Antibody substitutions against an actinomycete CdiI domain

The site on this CdiI C-terminal domain-containing protein from Actinomycetes posed a problem of mixed chemistry. Its strands and helices presented aromatic and aliphatic side chains next to polar and acidic loops. Covering such a surface releases water from the greasy groups, but also takes it from polar groups that then need new partners.

Target sequence: MDLIFWTVADYSRSWERALRELEASDNSTSCLISSITDPETANFIFCWPIYREGESVHVQNSIIFLDGLEEEFNPQEPWRYVEARSLVDEDGNQISEWSTTVSEVRRFRESIGGQ

Starting antibody Fv: VH: EVQLVQSGAEVKKPGASVKVSCKASGYTITSNLMYWVRQAPGQGLEWIGEIFPKYGLANFNEKFKSRATLTVDTSTSTAYLELSSLRSEDTAVYYCARNPTFDYWGQGTLVTVSS VL: DIQMTQSPSSLSASVGDRVTITCKASQNFLFPAAWFQQKPGKAPKGLIYSLSNLYSGVPSRFSGSGSGTDFTLTISSLQPEDFATYYCQQYFFGLATFGQGTKVEIK

This is the structural model for those sequences.
């Protein structure tokens, strides 16, 4: 986690917003920015794509490449840059993921959202 | 069968550098994050960092960020940890690992730092 | 600044005993704890990922539970091969953090 561009409080606010996106439907997608440098000079950021499937939530490690975007990167809505969930990448390689539940996500969001 | 085979033990003097290798077989090394963990004698596990092998991009525990380098040679399916400016407290067994979906650890590499 | 605190740091138990190890995170985190077993001179071995999911080949006597900041590893009936050190782990902010370990010894 880079703390030069964003403070811990900035990450927490971004995460709270991103986790609210999972409430949109039982099959929603969001993204947590896990490390960000100044997007006007950076080529990429680190993130956790988050995929909801009913009561299950799956999270992967990924990278958003900024130099390939047709519009300026919006760190307020990182879920716009996330691809659909896959367990296999374009080269046929298995993608690792973590699993949790909607109730754990809500508990975590409540713990950071009061700040 | 997935295997992670590490390089042999090393003895170093303070101020030197060490480079530990981790050769992957039984899967495509680019498909998952590679983690590096160390364990000082009689102590617990300490996470050093992770690398996205496909892109050669790494995240570090802040404690190691200034002294650690993670790389992957995809042609030899080998990941590397280089730790510079060694101190006696860097004496530890160093592990590579692939987590969280699959539990695969290297056998460990003892690095001893003494004058 | 995330810390994982295990209890107890060590325990003595007999074959057949029910063993419970707890892990407390210094903050709430999104991902439930993972658990690892380590025997002397060996690499760690995964037991449980994402709170309660057993890694492949892990016996059903191992179980994980908990929520928020409090997590528990249970061994329902301790076997001779279970005498080892156990670590909880969480992954947060691109940083993995391990507990200090719990050594389970034969009584």
């Amino acid at each position: 986690m880079d703390l030069i561009f964003w403070t811990v409080a900035d990450y927490s606010r971004s995460w709270e917003r991103a986790l609210r996106e999972l409430e949109a439907s039982d099959n929603s997608t969001s993204c947590l920015i896990s490390s960000i440098t100044d997007p006007e000079t950076a080529n990429f950021i680190f993130c956790w794509p988050i995929y909801r499937e009913g009561e299950s939530v799956h999270v992967q490690n990924s990278i958003i490449f900024l130099d390939g975007l047709e519009e300026e990167f919006n760190p307020q809505e990182p879920w716009r840059y996330v691809e659909a969930r896959s367990l296999v990448d374009e080269d046929g390689n298995q993608i690792s993921e973590w699993s949790t539940t909607v109730s754990e996500v809500r508990r975590f969001r409540e713990s950071i959202g009061g700040q | 069968e997935v295997q992670l085979v590490q390089s042999g033990a090393e003895v170093k003097k303070p101020g030197a550098s060490v480079k530990v290798s981790c050769k992957a077989s039984g899967y495509t090394i680019t498909s998952n994050l590679m983690y590096w963990v160390r364990q000082a004698p009689g102590q617990g596990l300490e996470w050093i960092g992770e690398i996205f092998p496909k892109y050669g991009l790494a995240n570090f525990n802040e404690k190691f960020k200034s002294r650690a380098t993670l790389t992957v040679d995809t042609s030899t399916s080998t990941a590397y940890l280089e730790l510079s400016s060694l101190r006696s407290e860097d004496t530890a067994v160093y592990y590579c690992a692939r987590n969280p979906t699959f539990d695969y650890w290297g056998q460990g590499t003892l690095v001893t730092v003494s004058s | 600044d995330i810390q994982m605190t295990q209890s107890p740091s060590s325990l003595s138990a007999s074959v057949g005993d029910r063993v419970t190890i707890t892990c407390k995170a210094s903050q709430n985190f999104l991902f439930p704890a993972a658990w690892f077993q380590q025997k002397p001179g060996k690499a760690p071995k995964g037991l449980i990922y994402s709170l309660s999911n057993l890694y492949s080949g892990v016996p059903s006597r191992f179980s994980g539970s908990g929520s928020g900041t409090d997590f528990t590893l249970t061994i329902s009936s301790l076997q001779p091969e279970d005498f080892a050190t156990y670590y909880c782990q969480q992954y947060f902010f691109g940083l993995a953090t391990f507990g200090q370990g719990t050594k389970v010894e034969i009584k």

All structures and outcomes here came from computational prediction rather than measurement, and real binding may differ. Antibody residues carry H: for the heavy chain or L: for the light chain, target residues carry no prefix, and numbering is sequential along each chain. Each mutant was made from, and compared with, the best design so far, and its substitutions were carried forward only where stated.

1. H:F102T left predicted affinity about the same. The phenylalanine in CDR-H3 had rested against Q94, whereas threonine found no steady partner, and L:F93 also lost contact with M1. Neither contact appeared to contribute much.

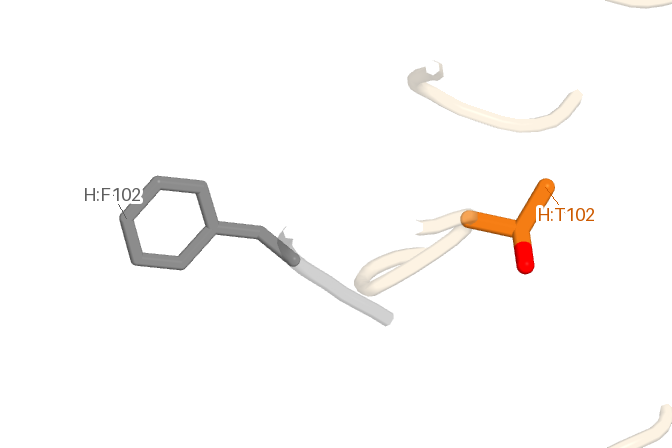
H:F102T is shown with the old binder laid onto the new pose, the old side chain gray and the new orange; target residues, blue in other close-ups, are too distant to be drawn. Throughout, dashed lines are the polar contacts of just the one model drawn; the text counts only contacts that most of the models share.

2. H:L33V + H:A58D + H:N59R + L:Y91R made a far poorer predicted binder, with no reliable placement on the target. Previously H:L33 had touched N61, H:N59 and marginally H:A58 had met F46, and L:Y91 had lain against W48 and W98 while hydrogen bonding to N61. Bringing charges to this largely aromatic surface was probably costly, although no single substitution could be blamed.

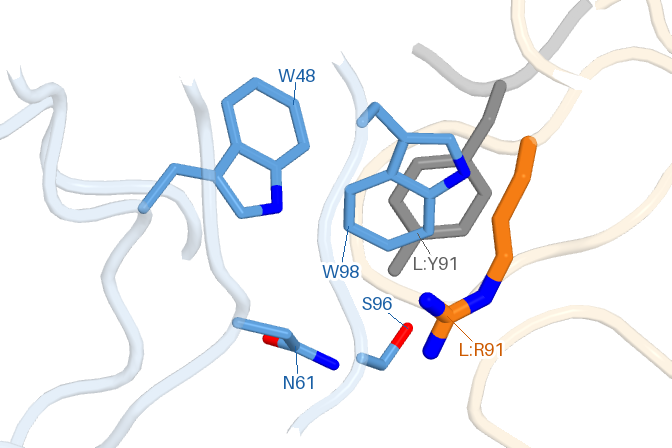
L:Y91R is shown with W48, N61, S96 and W98.

3. H:Y55R was predicted to weaken binding. The CDR-H2 tyrosine had covered I63 and F65, a nonpolar patch that plausibly suited a ring better than a flexible, charged side chain. The mutant's pose was too uncertain to show what arginine did instead.

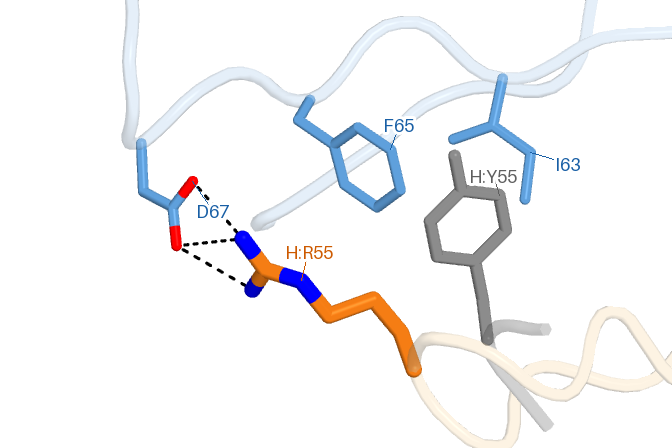
H:Y55R is shown with I63, F65 and D67.

4. With H:E50T + L:Y91W + L:F92M + L:F93V, predicted affinity decreased and no dependable pose emerged. The original CDR-L3 aromatics had reached W48, W98, F108, M1 and W15, while H:E50 had grazed N61. Reshaping that aromatic run, removing the tyrosine's hydrogen bond to N61 or losing the glutamate could each have contributed.

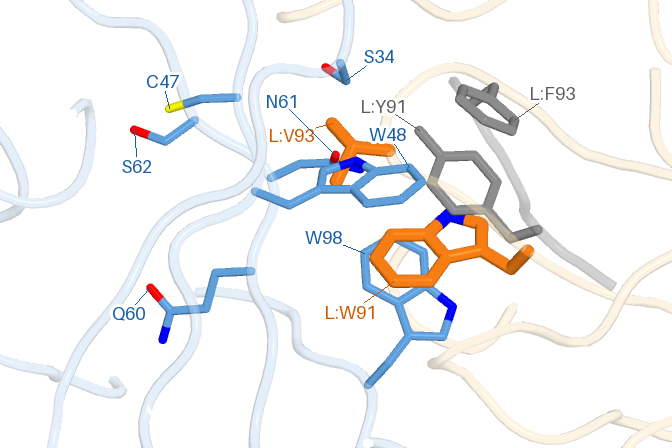
L:F93V and L:Y91W are laid onto the earlier design's pose, near residues including W48, N61 and W98.

5. L:F93Q made little difference to predicted binding. Phenylalanine had contacted M1 and W15, while glutamine lay against W48, and the backbone hydrogen bond from L:L30 to T100 disappeared. This CDR-L3 position seemed able to accept a polar side chain, perhaps because the new contact offset the losses.

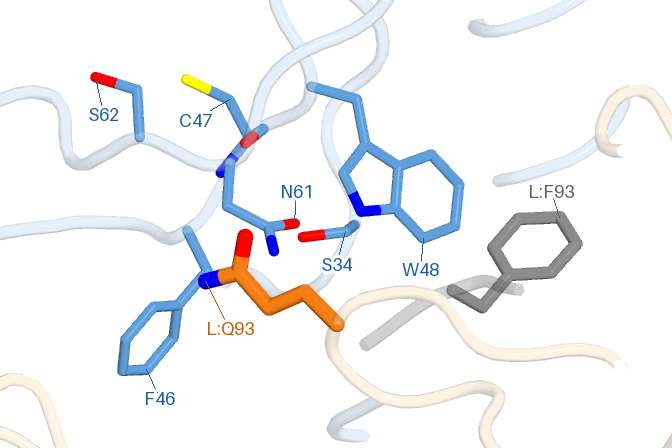
L:F93Q is shown near S34, F46 and W48, with the old binder laid onto the new pose.

6. After H:F102Y, predicted affinity was essentially unchanged. Tyrosine did not keep the contact with Q94, and L:Y91 lost its hydrogen bond to N61. With threonine and tyrosine both tolerated, H:102 looked peripheral to the interface.

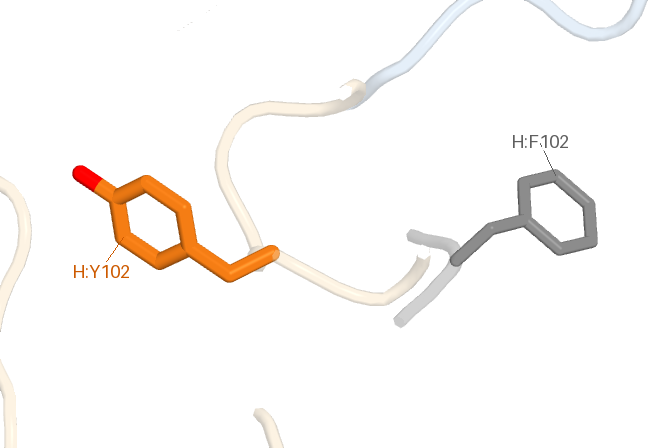
H:F102Y is shown with the old binder laid onto the new pose and no target residue close enough to draw.

7. H:A58W + H:N99H + H:P100L + L:F92V was predicted to weaken binding greatly. H:A58 had only brushed F46, H:N99 and H:P100 had skimmed the region of S96 and W98, and L:F92 had leaned on F108. Larger heavy-chain residues may have crowded the interface while valine removed aromatic surface, but without a trustworthy pose or separate substitutions the cause stayed open.

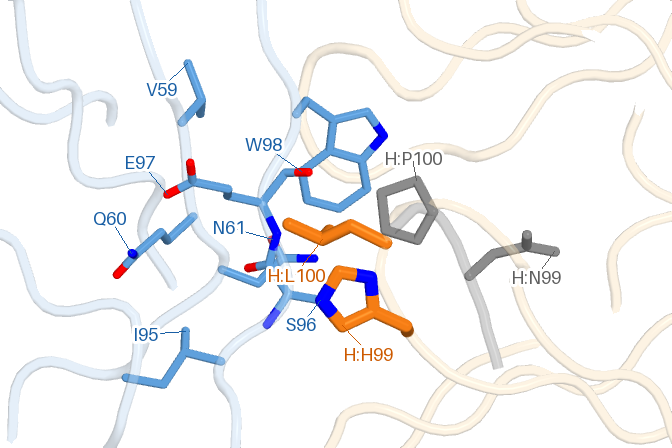
H:P100L and H:N99H are laid onto the earlier design's pose, near residues including Q60, S96 and W98.

8. H:F52I gave a poorer predicted binder that could not be placed with confidence. The CDR-H2 phenylalanine had spanned F46, N61, S62 and I63. Since isoleucine is also hydrophobic, the result suggested that the breadth and flatness of the ring mattered.

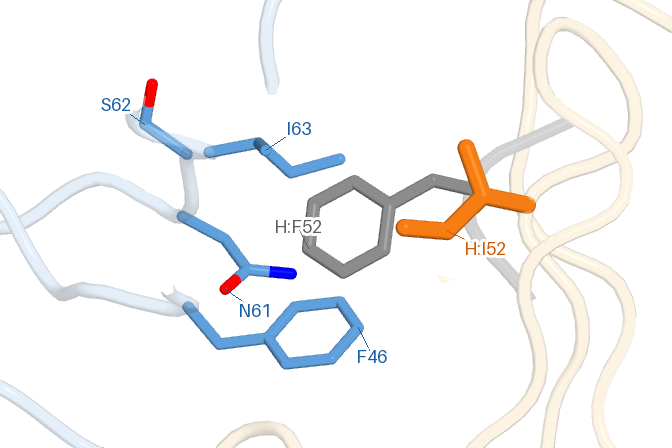
H:F52I is shown with F46, N61, S62 and I63.

9. H:E50S decreased predicted affinity and left the pose uncertain. The CDR-H2 glutamate had made only glancing contact with N61, which did not readily explain the loss. Its longer reach or its charge may have supported the polar groups around that residue.

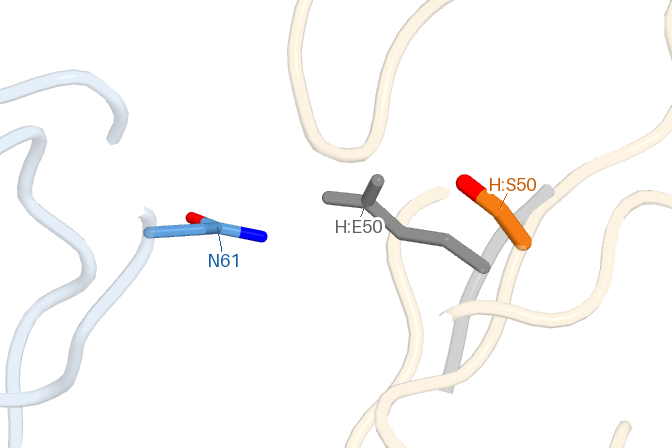
H:E50S is shown with N61.

10. L:L95S increased predicted affinity and was carried forward. Neither leucine nor serine at this CDR-L3 position touched the target steadily, but N61 changed hydrogen-bond partners, leaving L:Y91 for H:Y35. The benefit was presumably indirect, perhaps through an adjustment of the loop or of the packing between the antibody chains.

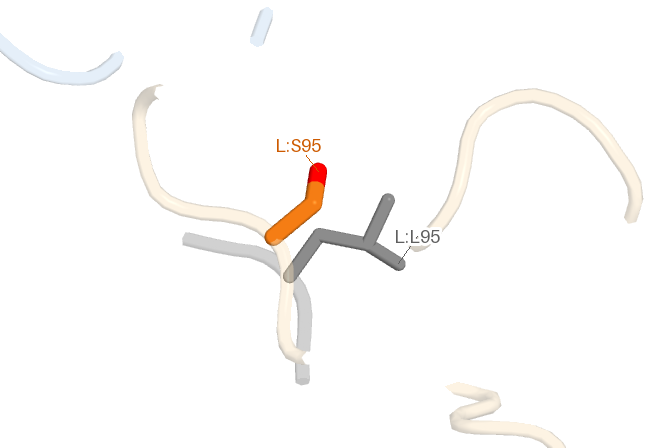
L:L95S is shown with no target residue close enough to draw.

11. With H:L33E + H:Y55W + H:L57D + L:G94Y, predicted affinity fell sharply, and the complex could not be modelled reliably. H:L33 had met N61, H:Y55 had met F65, and H:L57 had nestled among F44, I63 and F65. Placing a carboxylate in that nonpolar patch was a likely penalty. The glutamate, the tryptophan or the added bulk at L:94, close to S34 and W48, could also have hurt.

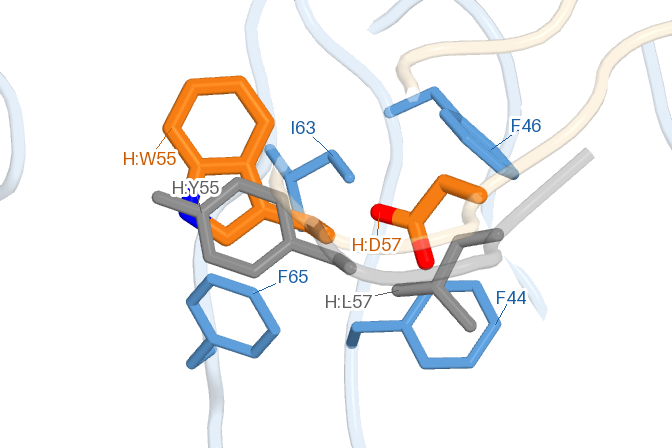
H:L57D and H:Y55W are laid onto the earlier design's pose beside F44, F46, I63 and F65.

12. H:P100L was predicted to strengthen binding and joined L:L95S in the best design so far. Leucine kept proline's contact with W98 and also reached Q60. H:T101 settled against W98, the L:P32 backbone hydrogen bonded to it, and H:L57 gained F46. Longer reach or a freer CDR-H3 backbone may have helped. The same substitution had been part of mutant 7, whose loss therefore probably arose from its companions or from the combination.

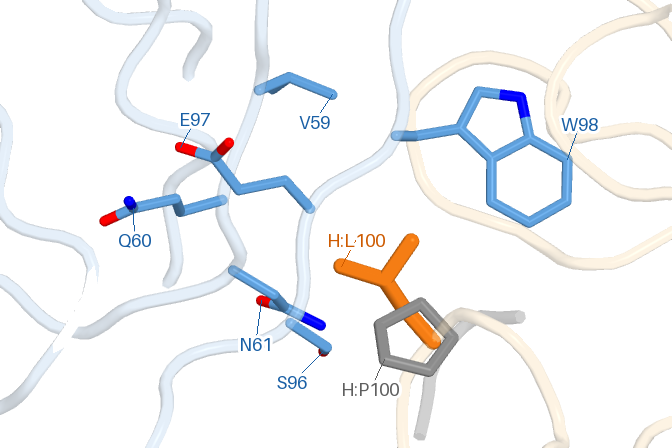
H:P100L is shown with residues including Q60, S96 and W98.

13. H:F52H + H:Y55Q + H:L57Y + L:L30H produced a much poorer predicted binder with no credible pose. The original CDR-H2 residues had together covered F44, F46, I63 and F65, and L:L30 had sat among W15, L19, V105 and F108. Adding polarity against both hydrophobic patches probably explained the decline, though the individual effects were not separable.

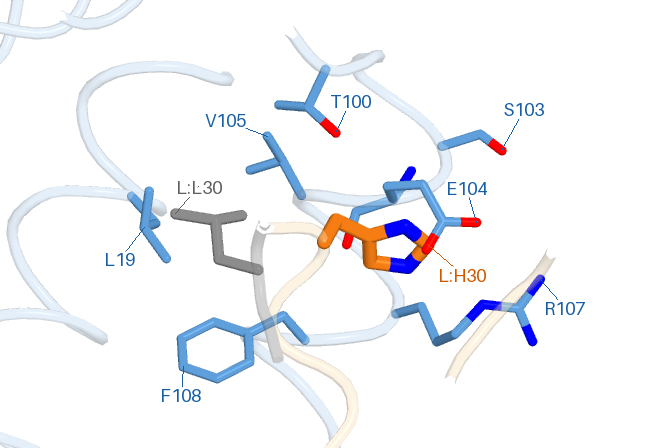
L:L30H is laid onto the earlier design's pose, near residues including L19, T100, V105 and F108.

14. H:L33I + H:L100N + H:T101L + L:L30F gave a better predicted binder, and all four substitutions were kept. In CDR-L1, L:F30 retained L19, V105, F108 and the backbone hydrogen bond to T100, and exchanged W15 for L32 and I50. Its neighbour L:F29 took up W15, W48 and F108. H:N100 gave up Q60 but stayed on W98 and hydrogen bonded to S96, while H:I33 still met N61 and H:L101 only brushed E97 and W98. Elsewhere, L:N28 left S111, and L:P32 lost T100 and its hydrogen bond to W98. Fuller packing of the hydrophobic pocket and the new polar contact plausibly outweighed these losses, but no substitution was isolated.

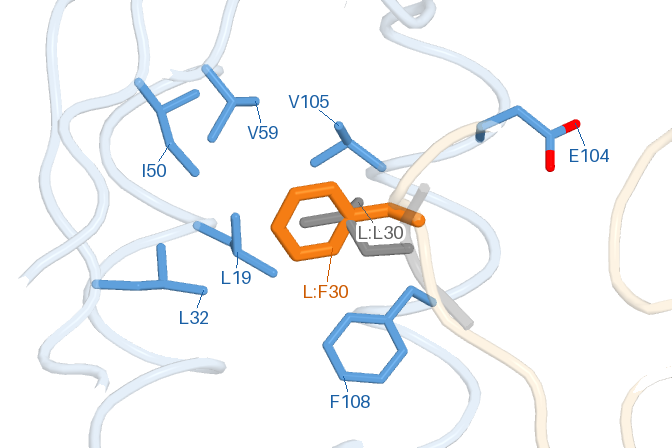
L:L30F is shown with residues including L19, L32, I50, V105 and F108.

15. L:G94L lowered predicted affinity. Glycine had scarcely reached W48, whereas leucine pressed against S34 and W48, and L:F30 gained E104. These added contacts did not explain the outcome; CDR-L3 may have needed the small size or backbone freedom of glycine.

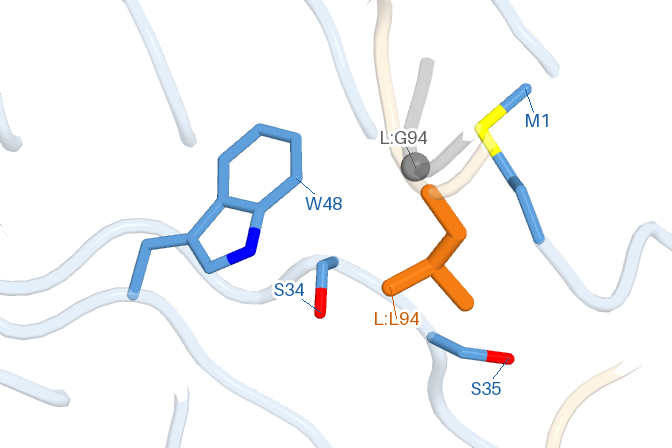
L:G94L is shown with M1, S34, S35 and W48.

16. H:N99R was predicted to weaken binding severely. The CDR-H3 asparagine had fitted against S96, while arginine only grazed Q94 and S96. The hydrogen bond to N61 passed from H:Y35 back to L:Y91, and L:N28 lost both its packing against R107 and its hydrogen bond to that residue's backbone. The long, charged side chain seemed to disturb the fit well beyond its own loop.

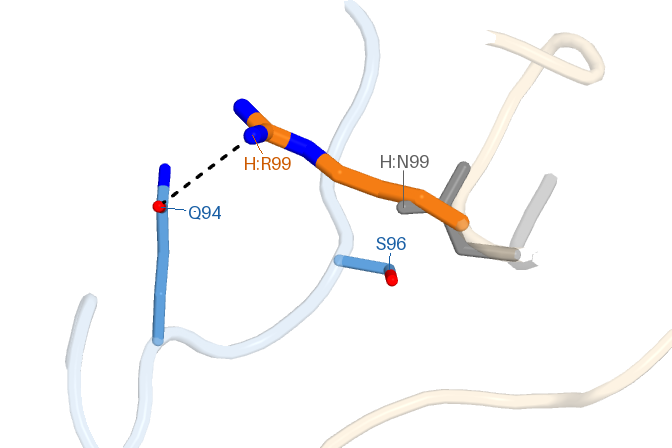
H:N99R is shown with Q94 and S96.

17. For H:K54R + H:N59E + L:F29Y + L:F93V, predicted affinity decreased. L:Y29 kept F108 but lost W15 and W48, possibly because its hydroxyl suited that aromatic cluster poorly. H:R54 formed salt bridges with D89 and D91 in place of E90 and D91, while H:E59 still met F46 and L:V93 still met M1 and W15. The loss at L:29 was the most visible change, though not an established cause.

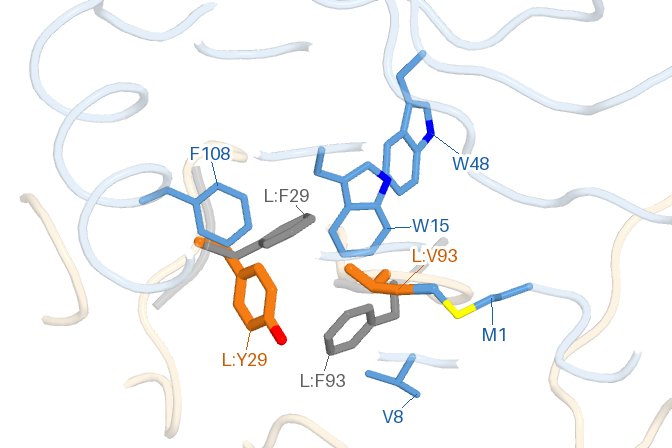
L:F93V and L:F29Y are shown with M1, V8, W15, W48 and F108.

18. L:Y91F yielded a poorer predicted binder. Both rings lay against W98, and the tyrosine was no longer hydrogen bonding to N61, so direct contacts did not account for the difference. Removing the hydroxyl may have shifted nearby loops. L:P32 left W98, and L:N28 traded its packing on R107 and its bond to that backbone for a different hydrogen bond to R107. New contacts from the H:N100 backbone to W98 and from L:F30 to E104 apparently did not compensate.

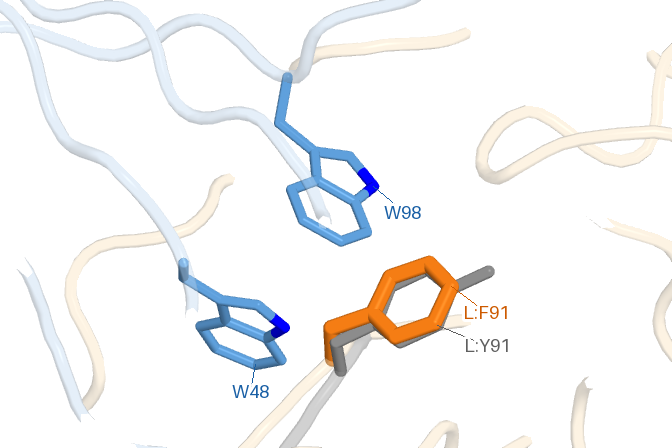
L:Y91F is shown with W48 and W98.

Mutant 14 was the best design overall, a far better predicted binder than the starting antibody, with a confidently modelled interface. It differed from the start by H:L33I + H:P100N + H:T101L + L:L30F + L:L95S.

Final sequence: VH: EVQLVQSGAEVKKPGASVKVSCKASGYTITSNIMYWVRQAPGQGLEWIGEIFPKYGLANFNEKFKSRATLTVDTSTSTAYLELSSLRSEDTAVYYCARNNLFDYWGQGTLVTVSS VL: DIQMTQSPSSLSASVGDRVTITCKASQNFFFPAAWFQQKPGKAPKGLIYSLSNLYSGVPSRFSGSGSGTDFTLTISSLQPEDFATYYCQQYFFGSATFGQGTKVEIK

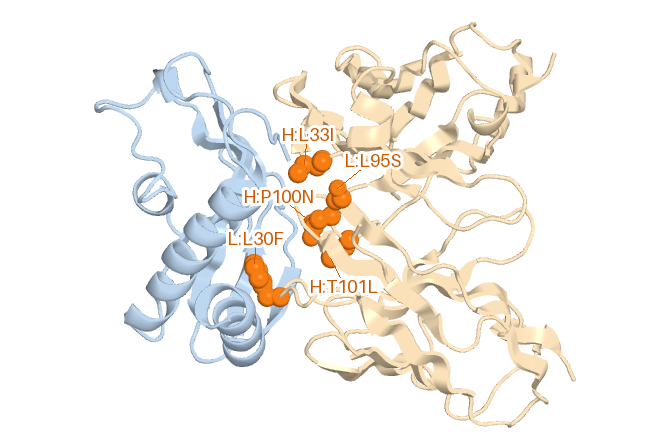
The whole final complex is shown with the target pale blue, the antibody pale orange and the side chains that differ from the start as orange spheres.

The predictions favored hydrophobic cover over two regions of this target. On the light chain, L:F29, L:F30 and L:F31 covered the cluster that included W15, L19, W48, I50 and F108, and L:Y91 lay against W98, where tyrosine was preferred to phenylalanine. On the heavy chain, the rings of H:F52 and H:Y55 and the aliphatic H:L57 covered F44, F46, I63 and F65.

Around those regions, the favored design supplied matched polar partners: H:Y35 and H:E50 for N61, compact asparagines at H:99 and H:100 for S96, H:K54 for E90 and D91, and H:K65 for D2. Leucine was also preferred to proline at H:100, and CDR-L3 did better with glycine at L:94 and serine at L:95 than with leucine at either. H:102 and L:93 tolerated the single substitutions tried. The predictions argued against arginine at H:55 or H:99, shortening H:E50 to serine and removing the ring at H:52. Less certainly, because the evidence came from combined substitutions, they disfavored charged or more polar side chains at H:57, L:29 and L:30, which faced the target's hydrophobic patches.